A minibinder for the C-terminal strand of a Tdi1 immunity protein

An arginine stands out from a strand near the target's C-terminus, offering a positive charge among isoleucine and leucine neighbors. The target is a T6SS immunity protein Tdi1 C-terminal domain-containing protein from Gammaproteobacteria, possibly represented here by a single domain. Binding was never measured, and every structure and outcome below was computed.

Target sequence: MVDKSILPEFDGESAYSGALRFYDDSCSDWEYEWGKLYGSMKPTFKLFAIDAFGTAYGLLSDENVAIFWSETGELEPIDANLEEFLGMILEDPYTTINYDLYISAVEHLGKPSFHEHFAFKVELALGGSLSVDNLTIMDSTKHFHSLAKIAFQINEIKVGSSIRLITRE

Starting minibinder, 77 residues: MAEVIEIEVDFDGPENSILVVLPAPEDLEEGEEVEVPLPPVGRVRARVVRRLGGRLILVVPLTEEELRALLEAERRR

Structure prediction before any mutation:
Amino acid sequence: MVDKSILPEFDGESAYSGALRFYDDSCSDWEYEWGKLYGSMKPTFKLFAIDAFGTAYGLLSDENVAIFWSETGELEPIDANLEEFLGMILEDPYTTINYDLYISAVEHLGKPSFHEHFAFKVELALGGSLSVDNLTIMDSTKHFHSLAKIAFQINEIKVGSSIRLITRE
Amino acid sequence: MAEVIEIEVDFDGPENSILVVLPAPEDLEEGEEVEVPLPPVGRVRARVVRRLGGRLILVVPLTEEELRALLEAERRR
């Protein structure tokens, strides 16, 4: 059992003033709505957290943490168990969960609810900047619909292609 | 010349930018800048934004004139 209360501002649901949100092993939103959108890219892990930008974190069968990069559908195993990974966040939250951007975004855009994300207007994988100017508050479910669509499109692009981004409406 | 495809996004992207997809050499990291050929524009400065499988995705800021030239060449194919 891992003590999440070592994290700043842990309130039983989230830490870091809402920047990191924790989910039980029976999270129906992940199983039936959000993760399902990714089809065969959906990770085989036990979700424990999603950050305010939509990055998902789970435990693999060997109990190591993996990061699911929602913009691309990539799964990145980390050589750390849950306790070690929470320690990595505590040591450097700016790198692990973009906490300095989160603080700036709250100051400029307001605090998203537990069911909202800071969505990148142009996804980082598509060249968007890691800055407040490139963020908006979005409902979590709408955000995952957008992310999964982009992840599928990115995974279909062949070497040698060029991509022009065009805005809906 | 490579195909220019369009991806729809919900919000305005950077003006006059295009993404290019190259094979991923082992020694390029996200954030690094390189020169790449982009006919008919010429050699352009690009920034690595993601490694994905055996591919690199790079962002190329272009002038308005350069973007027009690229799109005009695509139409002629």
């Amino acid at each position: 059992m891992v003590d999440k209360s070592i994290l700043p501002e842990f309130d039983g649901e989230s830490a870091y003033s809402g920047a990191l949100r924790f989910y039980d092993d029976s999270c129906s939103d992940w199983e039936y709505e959000w993760g399902k959108l990714y089809g065969s890219m959906k990770p085989t892990f036990k979700l424990f957290a999603i950050d305010a930008f939509g990055t998902a974190y789970g435990l693999l069968s060997d109990e190591n943490v993996a990061i699911f990069w929602s913009e691309t559908g990539e799964l990145e195993p980390i050589d750390a168990n849950l306790e070690e990974f929470l320690g990595m966040i505590l040591e450097d939250p700016y790198t692990t969960i973009n906490y300095d951007l989160y603080i700036s975004a709250v100051e400029h855009l307001g605090k998203p609810s537990f069911h909202e994300h800071f969505a990148f207007k142009v996804e980082l994988a598509l060249g968007g900047s890691l800055s407040v100017d490139n963020l908006t508050i979005m409902d979590s479910t709408k955000h995952f619909h957008s992310l999964a669509k982009i992840a599928f499109q990115i995974n279909e692009i062949k070497v040698g292609s060029s991509i022009r981004l065009i805005t809906r409406e | 010349m490579a195909e220019v495809i369009e991806i729809e996004v919900d919000f305005d992207g950077p003006e006059n930018s295009i993404l290019v997809v190259l094979p991923a050499p082992e020694d390029l990291e996200e954030g690094e800048e390189v020169e790449v050929p982009l006919p008919p524009v010429g050699r352009v400065r690009a920034r690595v934004v993601r490694r994905l499988g055996g591919r690199l995705i790079l962002v190329v800021p272009l002038t308005e004139e350069e973007l027009r030239a690229l799109l005009e060449a695509e139409r002629r194919r």

In the starting model, the binder's first two strands flanked that target strand, with E3, I5, I7, L19 and V21 pairing to it through backbone hydrogen bonds. The arginine, target R164, formed a salt bridge with binder E6. Below, residues numbered above 77 belong to the target, and the others to the binder unless stated otherwise. Each mutant was compared with the parent sequence, the best design up to that point.

1. L22->F left predicted affinity about the same, and the parent sequence was retained. Leucine and phenylalanine alike only grazed target V159 from the second strand, so the ring apparently had little to engage. Some contacts shifted around binder D10 and F11, without net benefit.

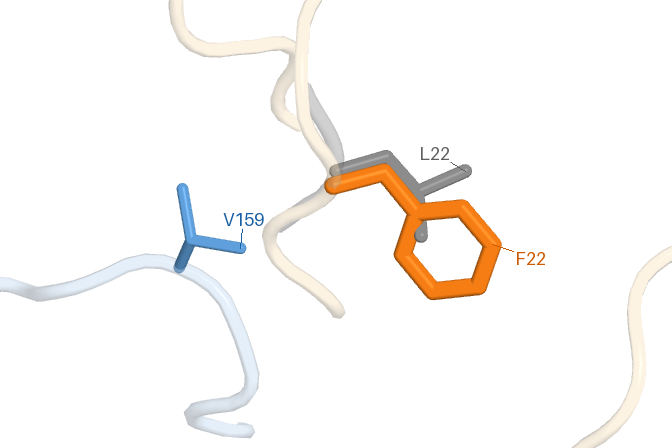
L22->F near target V159, with the old side chain gray, the new one orange and the target blue. The close-ups each come from a single predicted structure, whose polar contacts are dashed; some don't hold up in repeat predictions, and the text doesn't count them.

2. V9->F was disfavored by the calculation. This loop valine lay against target L165, and phenylalanine reached V122 and L126 as well while keeping the backbone bonds. Binder D12, however, lost its hydrogen bond to T167. Accommodating the ring may have cost the loop more than the added packing returned.

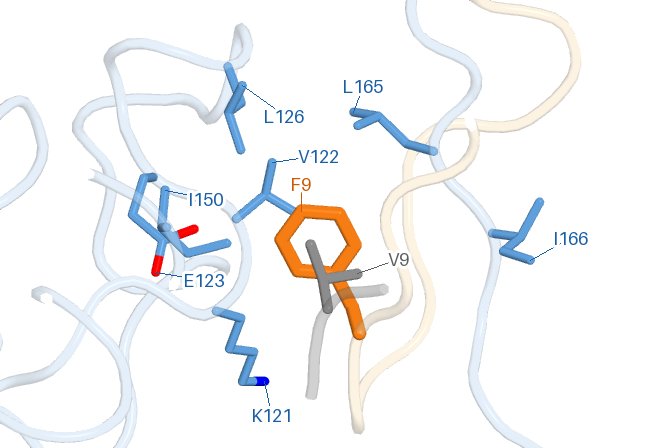
V9->F among target V122, L126, L165 and I166.

3. With V4->S + I5->V, predicted affinity increased, and this mutant became the parent sequence. In the first strand, serine hydrogen-bonded to target R164, which valine had scarcely reached, and binder E74 gained a salt bridge to the same arginine. V5 kept the backbone pairing but lost contact with I157. Better polar partners for R164 plausibly helped, although neither change was tested alone.

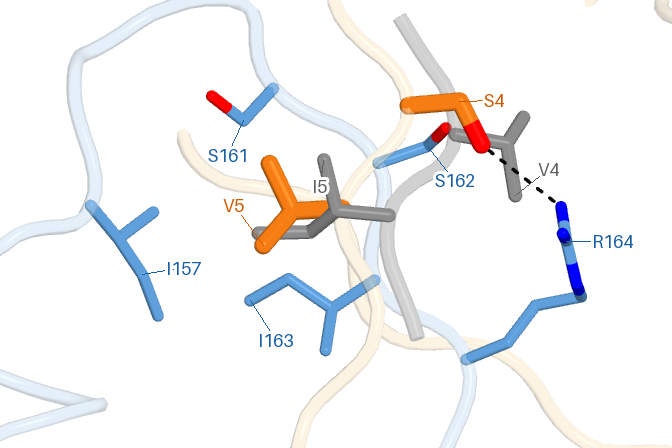
V4->S + I5->V beside target I157, S162 and R164.

4. F11->D + V21->W + E74->Q sharply decreased predicted affinity, and the binder could not be placed reliably. In the parent sequence, F11 covered target K121, T136 and M138, V21 fitted against I157, K158 and V159, and binder E74 paired with R164. Lost aromatic packing, crowding by tryptophan and removal of a charge could each have contributed.

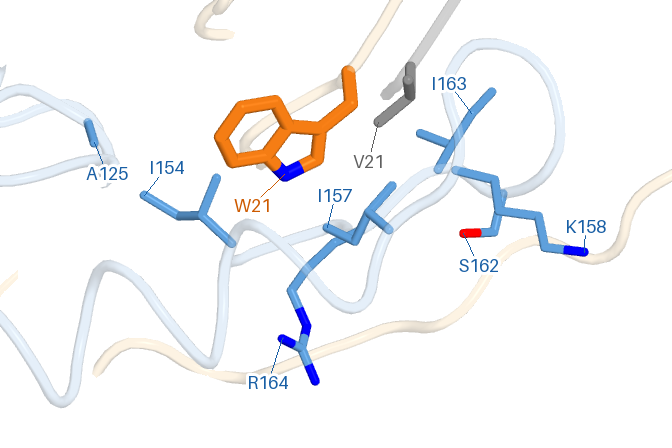
V21->W near target I154, I157, K158 and I163.

5. The calculation strongly disfavored V9->F + I18->L + R50->E, finding no dependable binding arrangement. The phenylalanine had already been unfavorable alone, while I18 lay at the fringe of the interface. R50, in the fourth strand, had formed a salt bridge with target E71, so glutamate there may have turned attraction into repulsion.

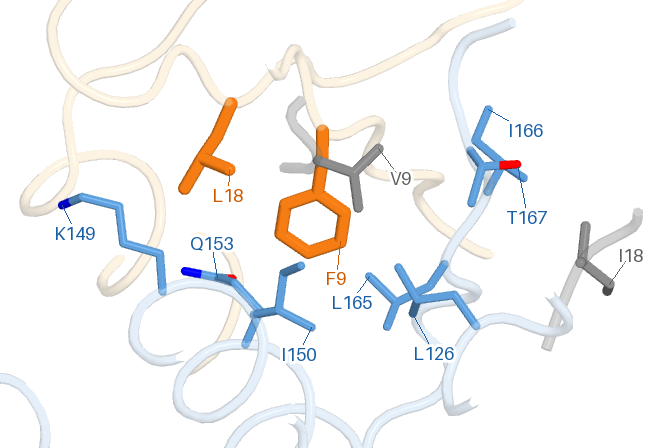
V9->F + I18->L with target L126, I150, L165 and I166.

6. E6->Q + V21->H caused a large decrease in predicted affinity and left the binder's position uncertain. Neutral glutamine could not reproduce the salt bridge from E6 to target R164, and histidine put a polar ring where valine had met I157 and V159. Either change might have unsettled the strand pairing.

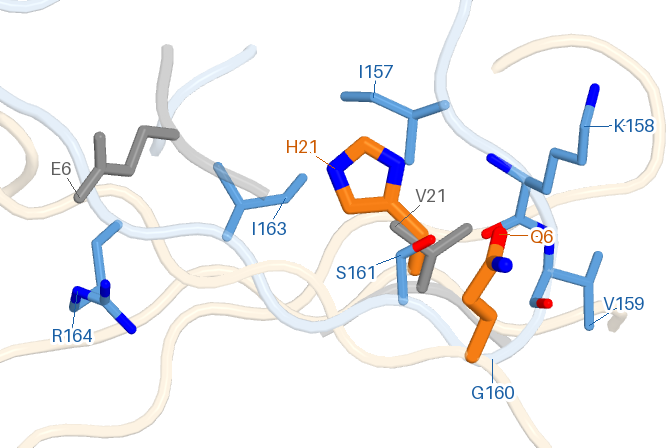
E6->Q + V21->H overlaid on the earlier pose, near target I157, V159 and R164.

7. F11->T + L71->W + E74->W was heavily disfavored by the calculation, which gave no trustworthy complex. Threonine removed the loop's ring from target T136 and M138. In the binder's helix, L71 and E74 had both contacted R164, and tryptophans there sacrificed a salt bridge while possibly crowding the arginine.

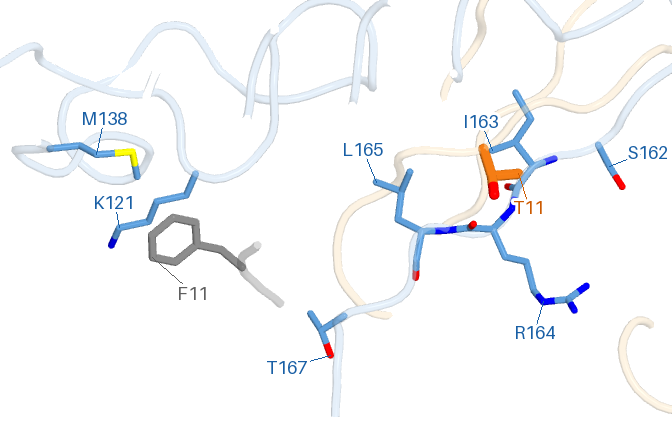
F11->T overlaid on the earlier pose, near target K121 and M138.

8. Predicted affinity decreased with V20->T. The second-strand valine had only brushed target S161 and S162, whereas threonine hydrogen-bonded to the backbone of S161. The contacts did not explain the decrease, but they showed that an added hydrogen bond need not improve a design.

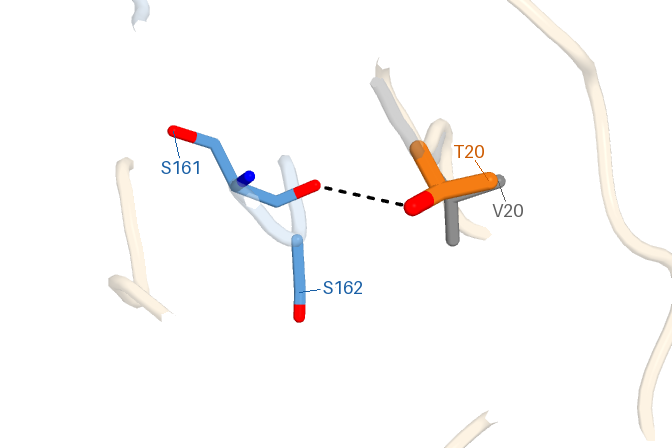
V20->T beside target S161 and S162.

9. The calculation disfavored E3->L + L19->F. Both strand positions kept their backbone pairing. L3 added contact with target S161, and F19 reached L165 as well as the leucine's partners, L126 and I163. The ring may have fitted this hydrophobic patch less comfortably, but its effect could not be separated from the loss of glutamate.

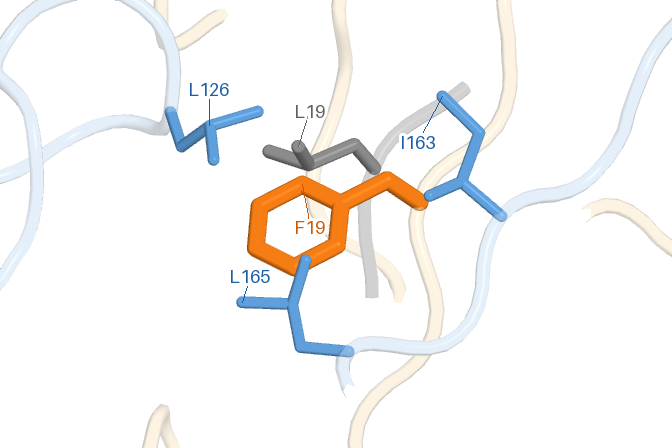
L19->F against target L126, I163 and L165.

10. For V5->E + R55->L, predicted affinity decreased steeply, and no clear binding mode emerged. R55, in the fifth strand, had hydrogen-bonded to the backbone of target I157, which a leucine side chain cannot do. Glutamate also brought a possibly unwelcome charge into the strand paired with S162 and R164.

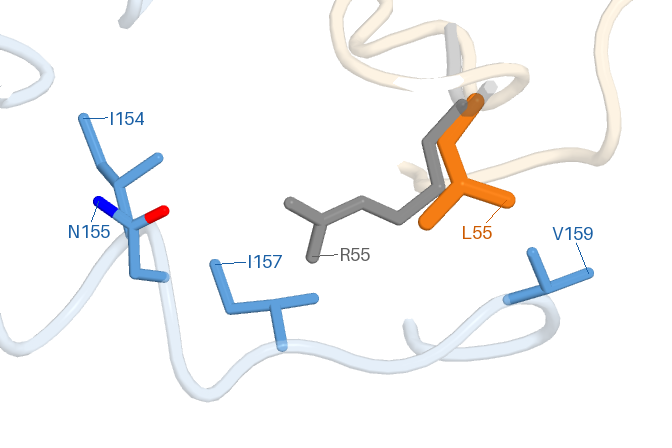
R55->L overlaid on the earlier pose, near target I154, I157 and V159.

11. L52->M made no appreciable difference to predicted affinity and was not carried forward. Methionine preserved the fourth-strand leucine's contacts with target E74 and I154 and extended to target T72. The site seemed to accept either of these similarly sized nonpolar side chains.

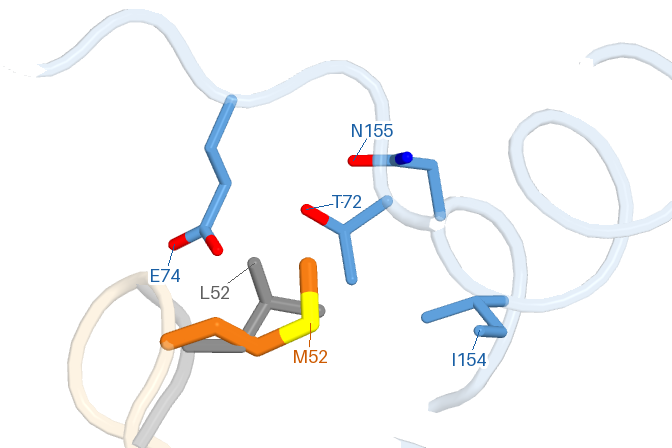
L52->M beside target T72, E74 and I154.

12. I7->Q + E8->T + L71->N was strongly disfavored by the calculation, and the complex became ill defined. I7 had nestled among target L126, Q153, I163 and L165, a largely hydrophobic site probably ill suited to glutamine. The other changes removed the charge that paired with K149 and the leucine resting on R164, so no single cause could be assigned.

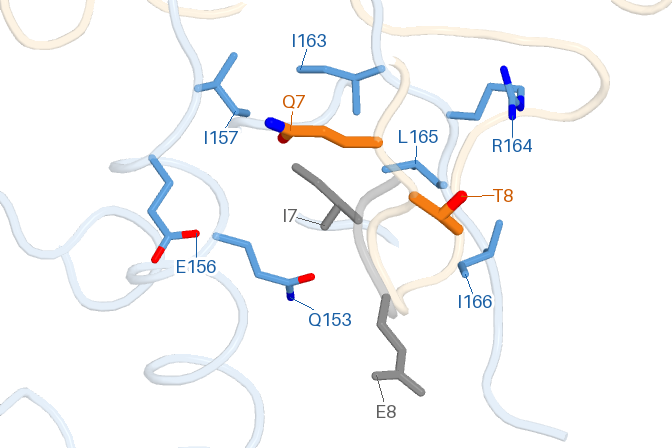
I7->Q + E8->T overlaid on the earlier pose, near target Q153, I163 and L165.

13. L19->V + L22->M greatly decreased predicted affinity, leaving no reliable placement. The shorter valine may have failed to reach target L126 and I163 as leucine had. Position 22 was peripheral and had tolerated phenylalanine, which pointed toward position 19 without proving it responsible.

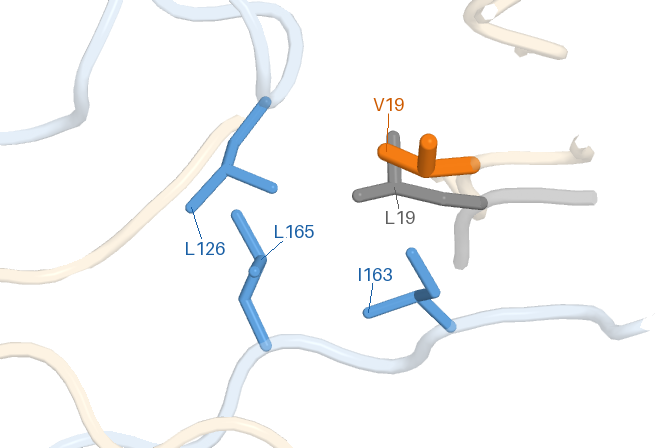
L19->V with target L126, I163 and L165.

14. G13->A was favored by the calculation and joined S4 and V5 in the parent sequence. The loop glycine had made only glancing contact with target V122. Alanine settled against L165, I166 and T167, with a backbone hydrogen bond to T167, and binder P14 also reached L165. Although V9 lost its contact with L165 and D12 its bond to T167, the methyl group probably compensated by adding packing and restraining the loop.

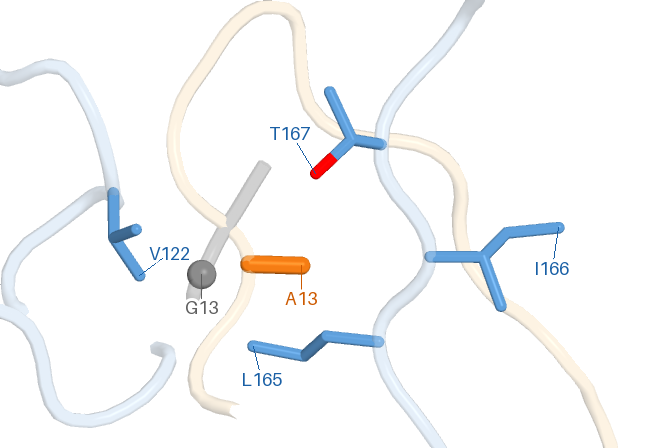
G13->A near target V122, L165, I166 and T167.

15. With V9->A + R50->E + R55->H, predicted affinity decreased markedly, and the binder had no well-defined position. Glutamate again reversed the charge facing target E71, while histidine probably lacked the reach of arginine toward the backbone of I154 and I157. Alanine could in principle have kept the backbone bonds of V9, but its share in the result was unknown.

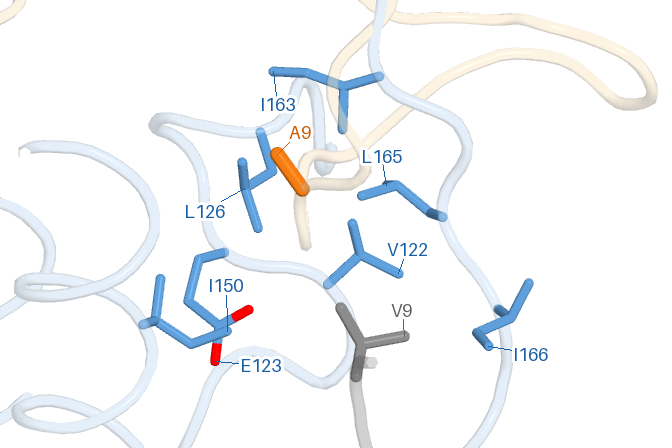
V9->A overlaid on the earlier pose, near target V122, L165 and I166.

16. The calculation heavily disfavored E3->T + V5->W + I7->W. Both tryptophans found packing, including on target I163, but positions 3 and 5 lost their backbone bonds to S162, and T3 made no lasting target contact. The bulky rings may have pried the beginning of the first strand away.

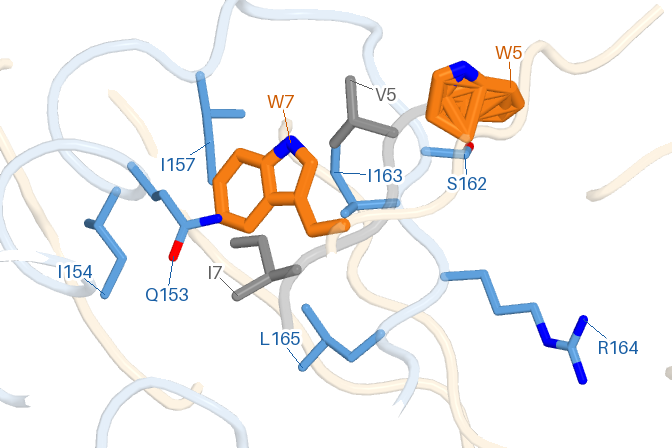
V5->W + I7->W among target Q153, I157, S162 and I163.

17. E6->D + L19->F + L22->I produced a large decrease in predicted affinity. All three positions kept their partners, including the salt bridge to target R164. Elsewhere, I7 lost contact with L126 and R50 lost its salt bridge to target E71. F19 may have displaced neighboring groups, though the contacts only partly explained so large an effect.

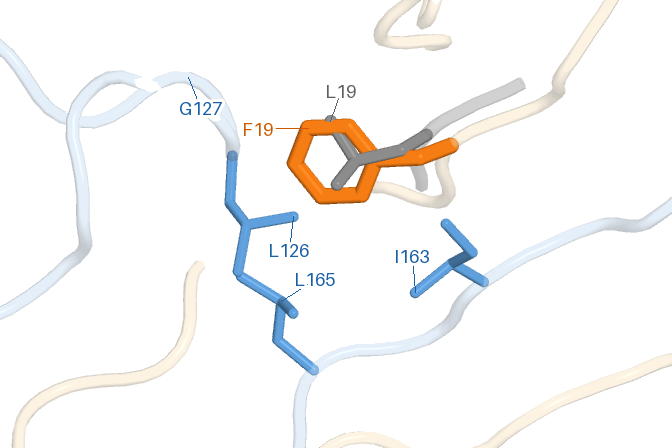
L19->F beside target L126, G127, I163 and L165.

18. D10->Y + F11->A + S17->T increased predicted affinity, and all three changes were kept. D10 had bonded to target S146 and R168. Tyrosine instead took over the K121, T136 and M138 patch from F11 and paired with the backbone of K121. A11 still touched K121, V9 gained packing on V122 and L165, and position 17 remained without a stable target contact. The loop apparently benefited from moving its aromatic ring by one position, although the changes were not separated.

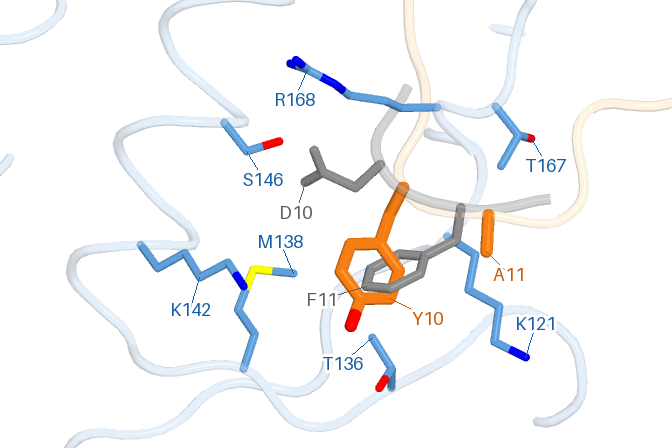
D10->Y + F11->A near target K121, T136, M138 and S146.

The best design was mutant 18, which the calculation strongly favored over the start. It carried V4->S + I5->V + D10->Y + F11->A + G13->A + S17->T.

Final sequence: MAESVEIEVYADAPENTILVVLPAPEDLEEGEEVEVPLPPVGRVRARVVRRLGGRLILVVPLTEEELRALLEAERRR

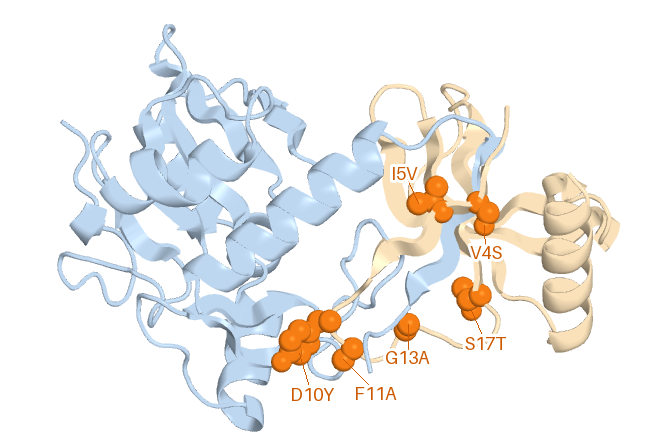
The final complex, with the target pale blue, the binder pale orange and side chains that differ from the start as orange spheres.

The predictions favored a binder that paired with both edges of the target strand from G160 to I166, through the backbone at binder positions 3, 5, 7, 9, 19 and 21. Moderately sized aliphatic side chains suited this core, with valine at 5, 9 and 21, isoleucine at 7 and leucine at 19. The loop did best with alanine at 13 and an aromatic ring over target K121, T136 and M138. Around these, the favored designs kept serine at 4, glutamate at 6 and leucine at 71 near target R164, arginine at 50 near acidic target residues, and arginine at 55 reaching the backbone of target I157. Positions 22 and 52 each tolerated another nonpolar residue.

The calculation disfavored phenylalanine at 9 and threonine at 20. It also disfavored mutants that put large rings or polar groups in the aliphatic core, shortened L19, removed the loop's aromatic ring without replacement, or gave up R50 or R55, although that evidence came from combined changes. Additional contacts alone were a poor guide to predicted affinity.